The target was UPF0201 protein Pcal_0593 from Pyrobaculum calidifontis.

Target sequence: MRVEAVVEVRLTEDKKKVLKALENVFTPVNIREEPSDVGVVLISTCDGHKCLEKLRGAIWRQGIQDAARSVISKGVVGEDTVIFSINKQAAYVGVVSFVTEPGESPLGPITFTVKTSNVRQFIDWLAPRTYRGKVYYEAPPPD

Starting antibody Fv, numbered sequentially along each chain: VH: QVQLQESGPGLVKPSQTLSLTCSFSGFSLPPDELAFGWIRQPSGKGLEWLAYIYSDDKKDYNPSLKSRLTISKDTSKNQVSLKITSVTAADTAVYFCARVAANFFDYWGQGTLVTVSS VL: DIQMTQSTSSLSASVGDRVTITCRASQRISRNLAWYQQKPGKAVKLLIYYAYLLLSGVPSRFSGSGSGTDYTLTISSLQQEDFATYFCQQYYSLPVTFGQGTKLEIK

All structures and changes in binding were computed, not measured.

## Variant 1: light 32 and 92

The light chain received tyrosine in place of Asn32 and asparagine in place of Tyr92. Both old residues lay against target Pro102, and Tyr92 also shared a backbone hydrogen bond with target Gly103.

The variant behaved as an improved binder in the model and became the current lead. Light Tyr32 kept the proline contact, while Asn92 only grazed that loop. The contacts did not explain the gain.

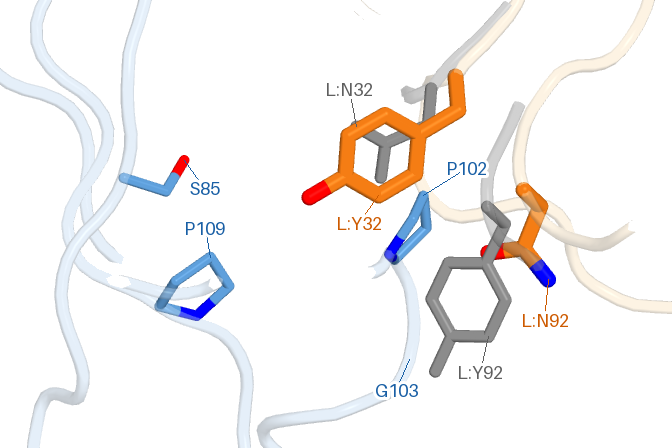
Light Tyr32 and Asn92 near target Pro102 and Gly103, with old side chains gray, new ones orange and target residues blue. Dashes in these pictures mark polar contacts in a single prediction; some don't hold up in repeat predictions, and the text doesn't count them.

## Variant 2: heavy 28 and 30, light 91

This variant had tyrosine in place of heavy Ser28, aspartate in place of heavy Pro30 and valine in place of light Tyr91. The originals had, respectively, hydrogen-bonded to target Glu79, rested on Arg120 and grazed Pro102.

The predicted verdict was an equivalent binder, so the lead stood. Heavy Tyr28 hydrogen-bonded to target Asn118 and the Arg120 backbone, but heavy Phe104 left target Val77. Gains and losses may have cancelled.

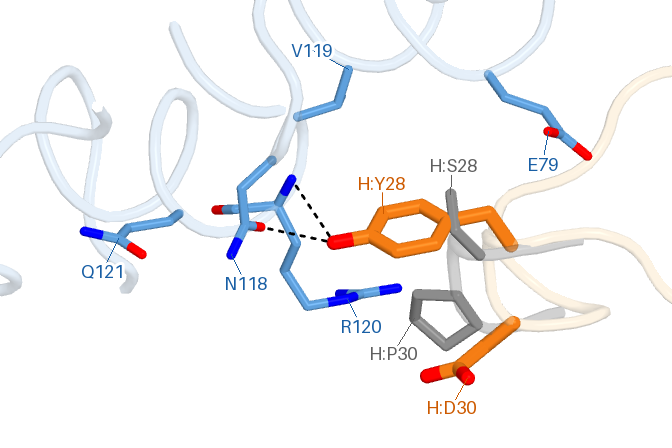
The heavy Tyr28 and Asp30 mutations near target Glu79, Asn118 and Arg120.

## Variant 3: heavy 99 and 104, light 50

Leucine went in place of both heavy Arg99 and light Tyr50, and valine in place of heavy Phe104. The arginine had hydrogen-bonded to the target Gly78 backbone, the tyrosine had covered target Ile83 and Thr111, and the phenylalanine had met target Val77.

The variant was predicted to bind far less strongly and was dropped. It could not be placed reliably on the target, perhaps because three supports went at once.

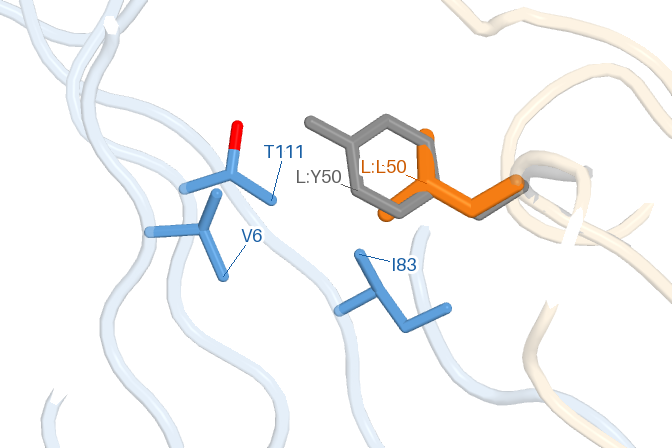
The light Leu50 mutation with target Val6, Ile83 and Thr111.

## Variant 4: heavy 30, 33 and 101

The heavy chain took tyrosine in place of Pro30, tryptophan in place of Glu33 and glutamate in place of Ala101. The proline had touched target Arg120, Glu33 had salt-bridged target Arg69 and Arg129, and the alanine had met target Val77.

As a result, much predicted affinity was lost, and the lead stayed. No dependable pose emerged. A charge beside the nonpolar valine, or crowding by two large rings, may have been responsible.

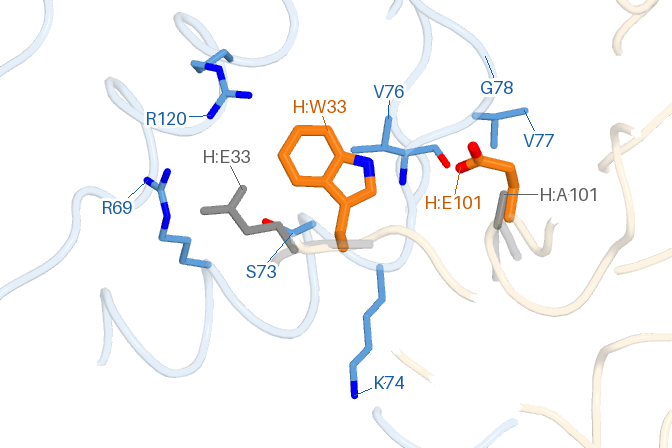
The heavy Trp33 and Glu101 mutations with target Arg69, Val77 and Arg120.

## Variant 5: heavy 107, light 31 and 52

Lysine went in place of heavy Tyr107 and light Tyr52, which had touched target Gly78 and Glu4 respectively. Phenylalanine went in place of light Arg31, a salt-bridge partner of target Glu8.

The model said this probably weakened the interface, and the variant was set aside. Light Phe31 met target Glu8 and Val41, while heavy Lys107 found no lasting partner. Light Lys52 paired with target Glu34, but repulsion from target Arg32 may have offset that.

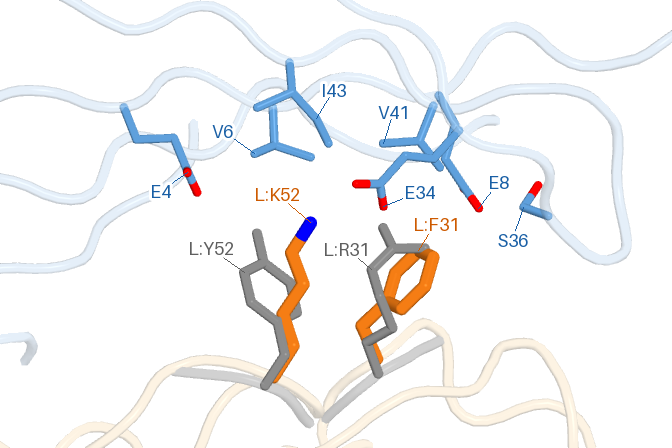
The light Phe31 and Lys52 mutations near target Glu8, Glu34 and Val41.

## Variant 6: heavy 56, light 32 and 92

Glutamate went in place of heavy Asp56, which had grazed target Ser70 and Lys74. Beside target Pro102, asparagine in place of light Tyr32 and tyrosine in place of light Asn92 restored the starting pair.

The computed verdict was neutral, leaving the lead unchanged. Light Tyr92 regained its backbone bond to target Gly103, and heavy Glu56 made no steady contact. Undoing the first variant thus cost nothing evident in this combination.

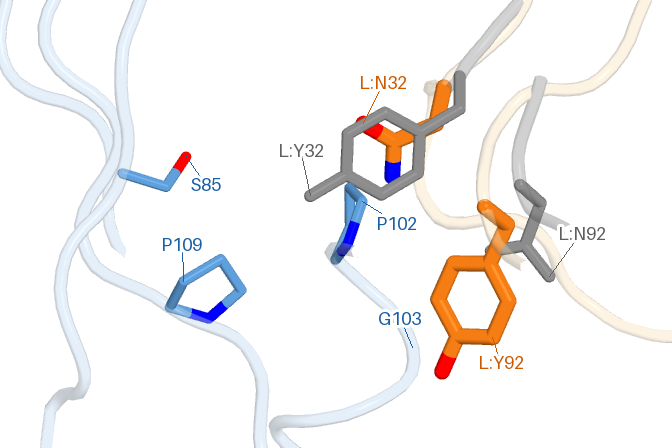
The light Asn32 and Tyr92 reversions near target Pro102 and Gly103.

## Variant 7: heavy 33, light 50 and 92

The mutations were aspartate in place of heavy Glu33, histidine in place of light Tyr50 and tyrosine in place of light Asn92. The originals had, respectively, bridged target Arg69 and Arg129, covered Ile83 and Thr111, and grazed Pro102 and Gly103.

The variant behaved like the current lead in prediction and was not kept. The shorter heavy Asp33 lost both salt bridges, and light His50 held only target Ile83. Closer packing by light Tyr92 may have compensated.

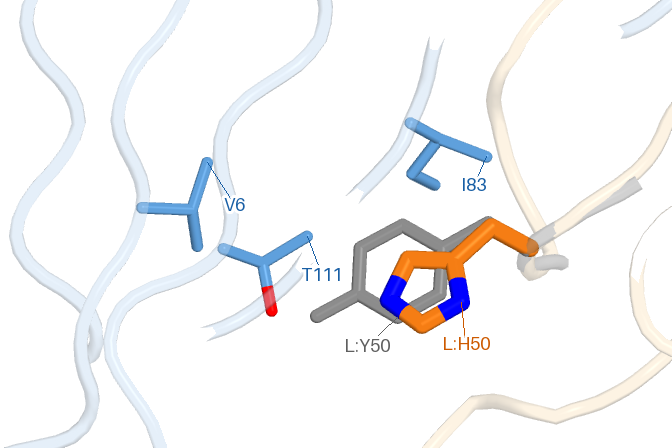
The light His50 mutation near target Ile83 and Thr111.

## Variant 8: heavy 99 and 102

The heavy chain took isoleucine in place of Arg99 and aspartate in place of Ala102. These had hydrogen-bonded to the target backbone at Gly78 and Lys74 respectively.

The predicted verdict was a severely impaired binder with no reliable pose, and it was discarded. Isoleucine cannot supply arginine's side-chain hydrogen bond, a plausible cause, though burying aspartate could also have hurt.

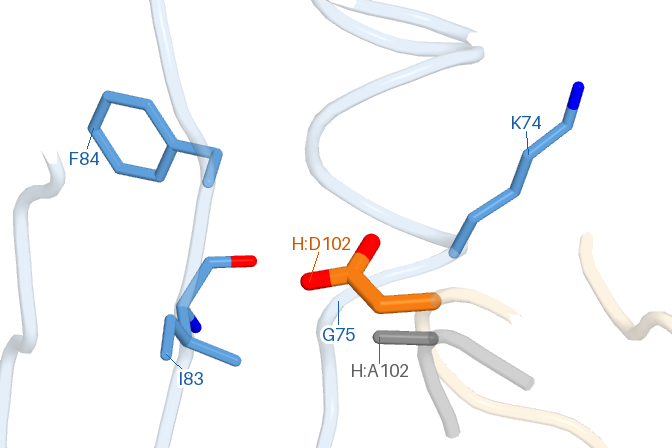
The heavy Asp102 mutation with target Lys74, Gly75 and Ile83.

## Variant 9: heavy 102, light 32 and 92

Leucine went in place of heavy Ala102, the backbone partner of target Lys74. Beside target Pro102, the light chain took valine in place of Tyr32 and tryptophan in place of Asn92.

The variant was expected to bind about as strongly, and the lead held. Heavy Leu102 kept the backbone bond and added packing against target Lys74 and Gly75, while both new light residues met target Pro102. Light Arg28 lost its salt bridges, possibly cancelling any benefit.

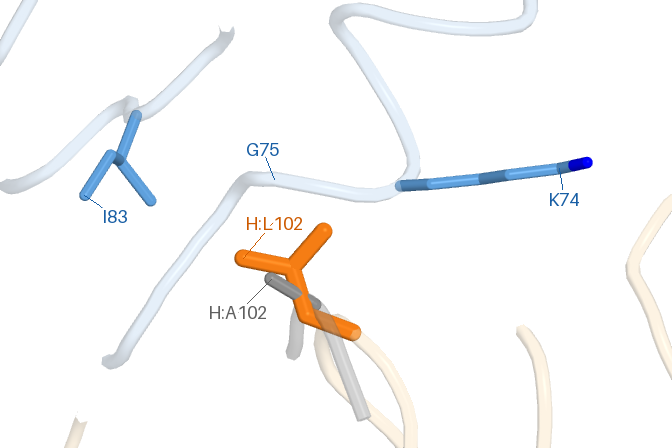
The heavy Leu102 mutation near target Lys74 and Gly75.

## Variant 10: heavy 33, light 28 and 91

Tyrosine in place of heavy Glu33 and leucine in place of light Arg28 removed salt-bridge partners of target Arg69 and Arg129, and of target Glu8 and Asp37. Phenylalanine went in place of light Tyr91, which had grazed target Pro102.

Predicted affinity was neither gained nor lost, and nothing was carried forward. Heavy Tyr33 hydrogen-bonded to target Arg69 and Asp124 and lay against Arg120 and Ile123, perhaps making up for the charge pairs. Light Leu28 still touched target Val38.

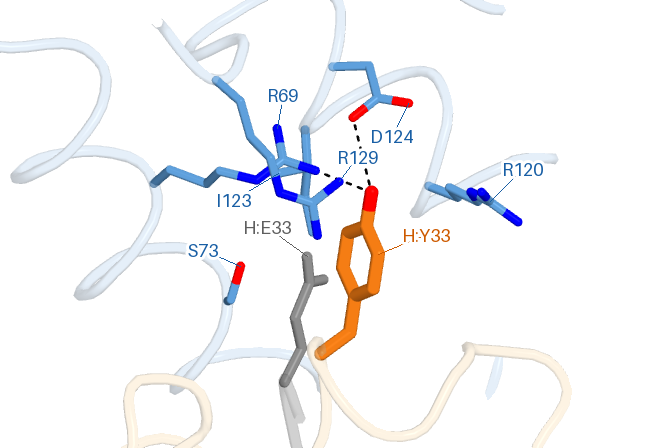
The heavy Tyr33 mutation near target Arg69, Ile123 and Asp124.

## Variant 11: heavy 35, 100 and 103

The heavy chain received serine in place of Ala35, alanine in place of Val100 and glycine in place of Asn103. The first had no steady contact, and the others only brushed target Lys74 and Pro102.

The model left binding about the same, so the lead remained. No new residue engaged the target, suggesting that these side chains contributed little.

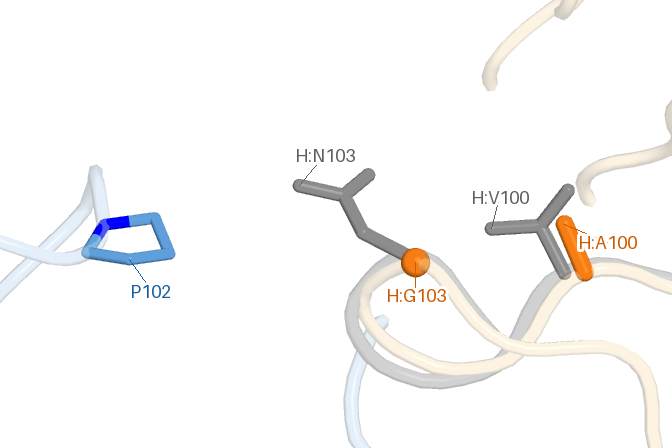
The heavy Ala100 and Gly103 mutations with target Pro102.

## Variant 12: heavy 56 and 60, light 53

This variant had glutamate in place of heavy Asp56, tyrosine in place of heavy Asp60 and asparagine in place of light Leu53. The aspartates had made little or no contact, and the leucine had rested on target Thr113.

The computed verdict was a gain, and all three mutations entered the current lead. Heavy Tyr60 brushed target Glu101, light Asn53 made only faint contacts, and heavy Glu56 made no steady ones. The benefit may have been indirect, since heavy Leu29 now met target Ser73 and Ile123.

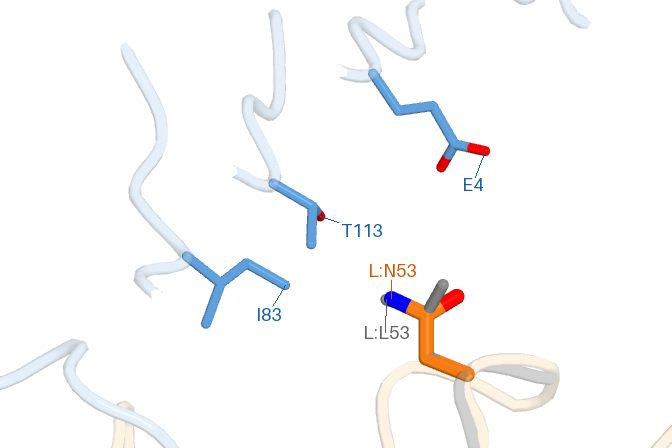
The light Asn53 mutation near target Glu4, Ile83 and Thr113.

## Variant 13: heavy 35, 54 and 57

The heavy chain took glycine in place of Ala35, isoleucine in place of Tyr54 and glutamate in place of Asp57. Only the tyrosine had made firm contact, with target Lys74.

The variant behaved as an equivalent binder in the model and was not adopted. Heavy Ile54 met the same lysine, so an aromatic ring seemed unnecessary there.

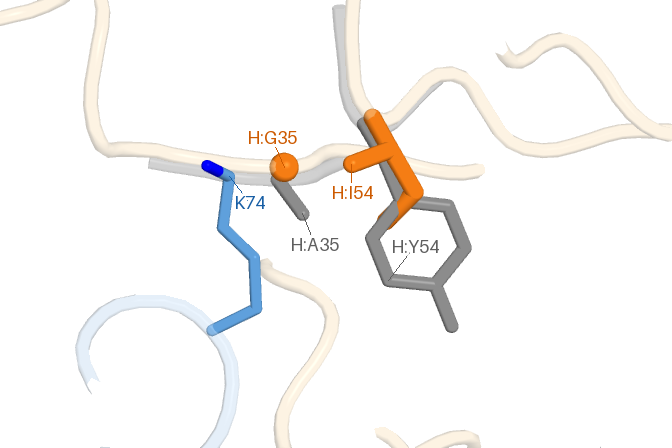
The heavy Ile54 and Gly35 mutations near target Lys74.

## Variant 14: heavy 33 and 99, light 32

The mutations were serine in place of heavy Glu33, methionine in place of heavy Arg99 and leucine in place of light Tyr32. The originals had, respectively, bridged target Arg69 and Arg129, engaged Val76 and Gly78, and grazed Ser85, Pro109 and Thr111.

The predicted verdict was a greatly impaired binder, and the lead stood. Heavy Ser33 only skimmed the target, and the other two made no lasting contact. Losing heavy Arg99, common to three large losses, was the likeliest cause, although no variant isolated it.

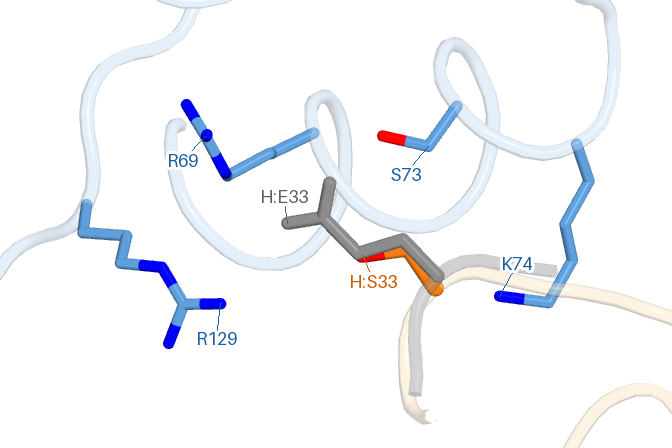
The heavy Ser33 mutation with target Arg69, Ser73 and Arg129.

## Variant 15: heavy 54 and 100, light 30

Isoleucine went in place of heavy Tyr54, arginine in place of heavy Val100 and glycine in place of light Ser30. The tyrosine had pressed against target Lys74, the valine had grazed it, and the serine had no steady partner.

The variant was predicted to bind slightly more strongly and became the current lead. Heavy Ile54 kept the lysine contact, and heavy Arg100 brushed target Lys74 and Thr100. An added hydrogen bond from heavy Arg99 to the target Val76 backbone may have helped.

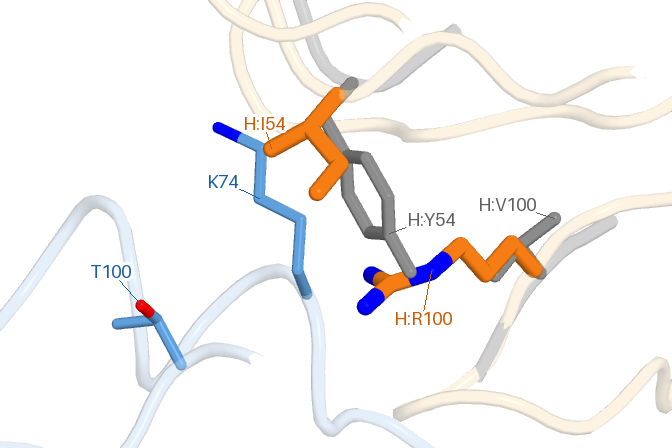
The heavy Ile54 and Arg100 mutations near target Lys74 and Thr100.

## What the predictions favored

Variant 15 was the best design, predicted to bind far better than the start, with a confidently modelled interface. It carried heavy Ile54, Glu56, Tyr60 and Arg100, and light Gly30, Tyr32, Asn53 and Asn92.

Final sequence: VH: QVQLQESGPGLVKPSQTLSLTCSFSGFSLPPDELAFGWIRQPSGKGLEWLAYIISEDKKYYNPSLKSRLTISKDTSKNQVSLKITSVTAADTAVYFCARRAANFFDYWGQGTLVTVSS VL: DIQMTQSTSSLSASVGDRVTITCRASQRIGRYLAWYQQKPGKAVKLLIYYAYNLLSGVPSRFSGSGSGTDYTLTISSLQQEDFATYFCQQYNSLPVTFGQGTKLEIK

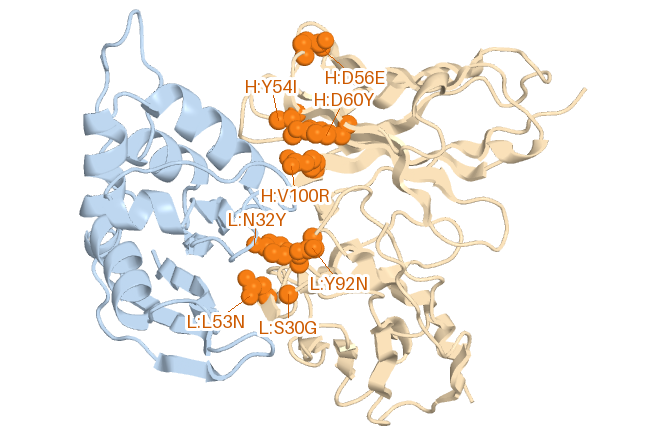
The final complex, with the target pale blue, the binder pale orange and mutated side chains as orange spheres.

The predictions favored a firm hold on the target loop from Val76 to Gly78. Heavy Arg99 and Asp106 hydrogen-bonded to its backbone, while heavy Ala101 and Phe104 and light Tyr49 and Leu55 gave target Val77 a nonpolar surround. On the flanks, heavy Leu29 met target Val76 and Ile123, light Tyr50 covered target Ile83, and heavy Tyr60 hydrogen-bonded to target Glu101.

Other sites were more permissive. Target Lys74 accepted tyrosine or isoleucine at heavy 54 and alanine or leucine at heavy 102, and the salt bridges of heavy Glu33 and light Arg28 appeared replaceable. Although mutations always came in groups, the predictions argued most strongly against a hydrophobic replacement for heavy Arg99, and also against combining a charge at heavy 101 with bulky rings at heavy 30 and 33.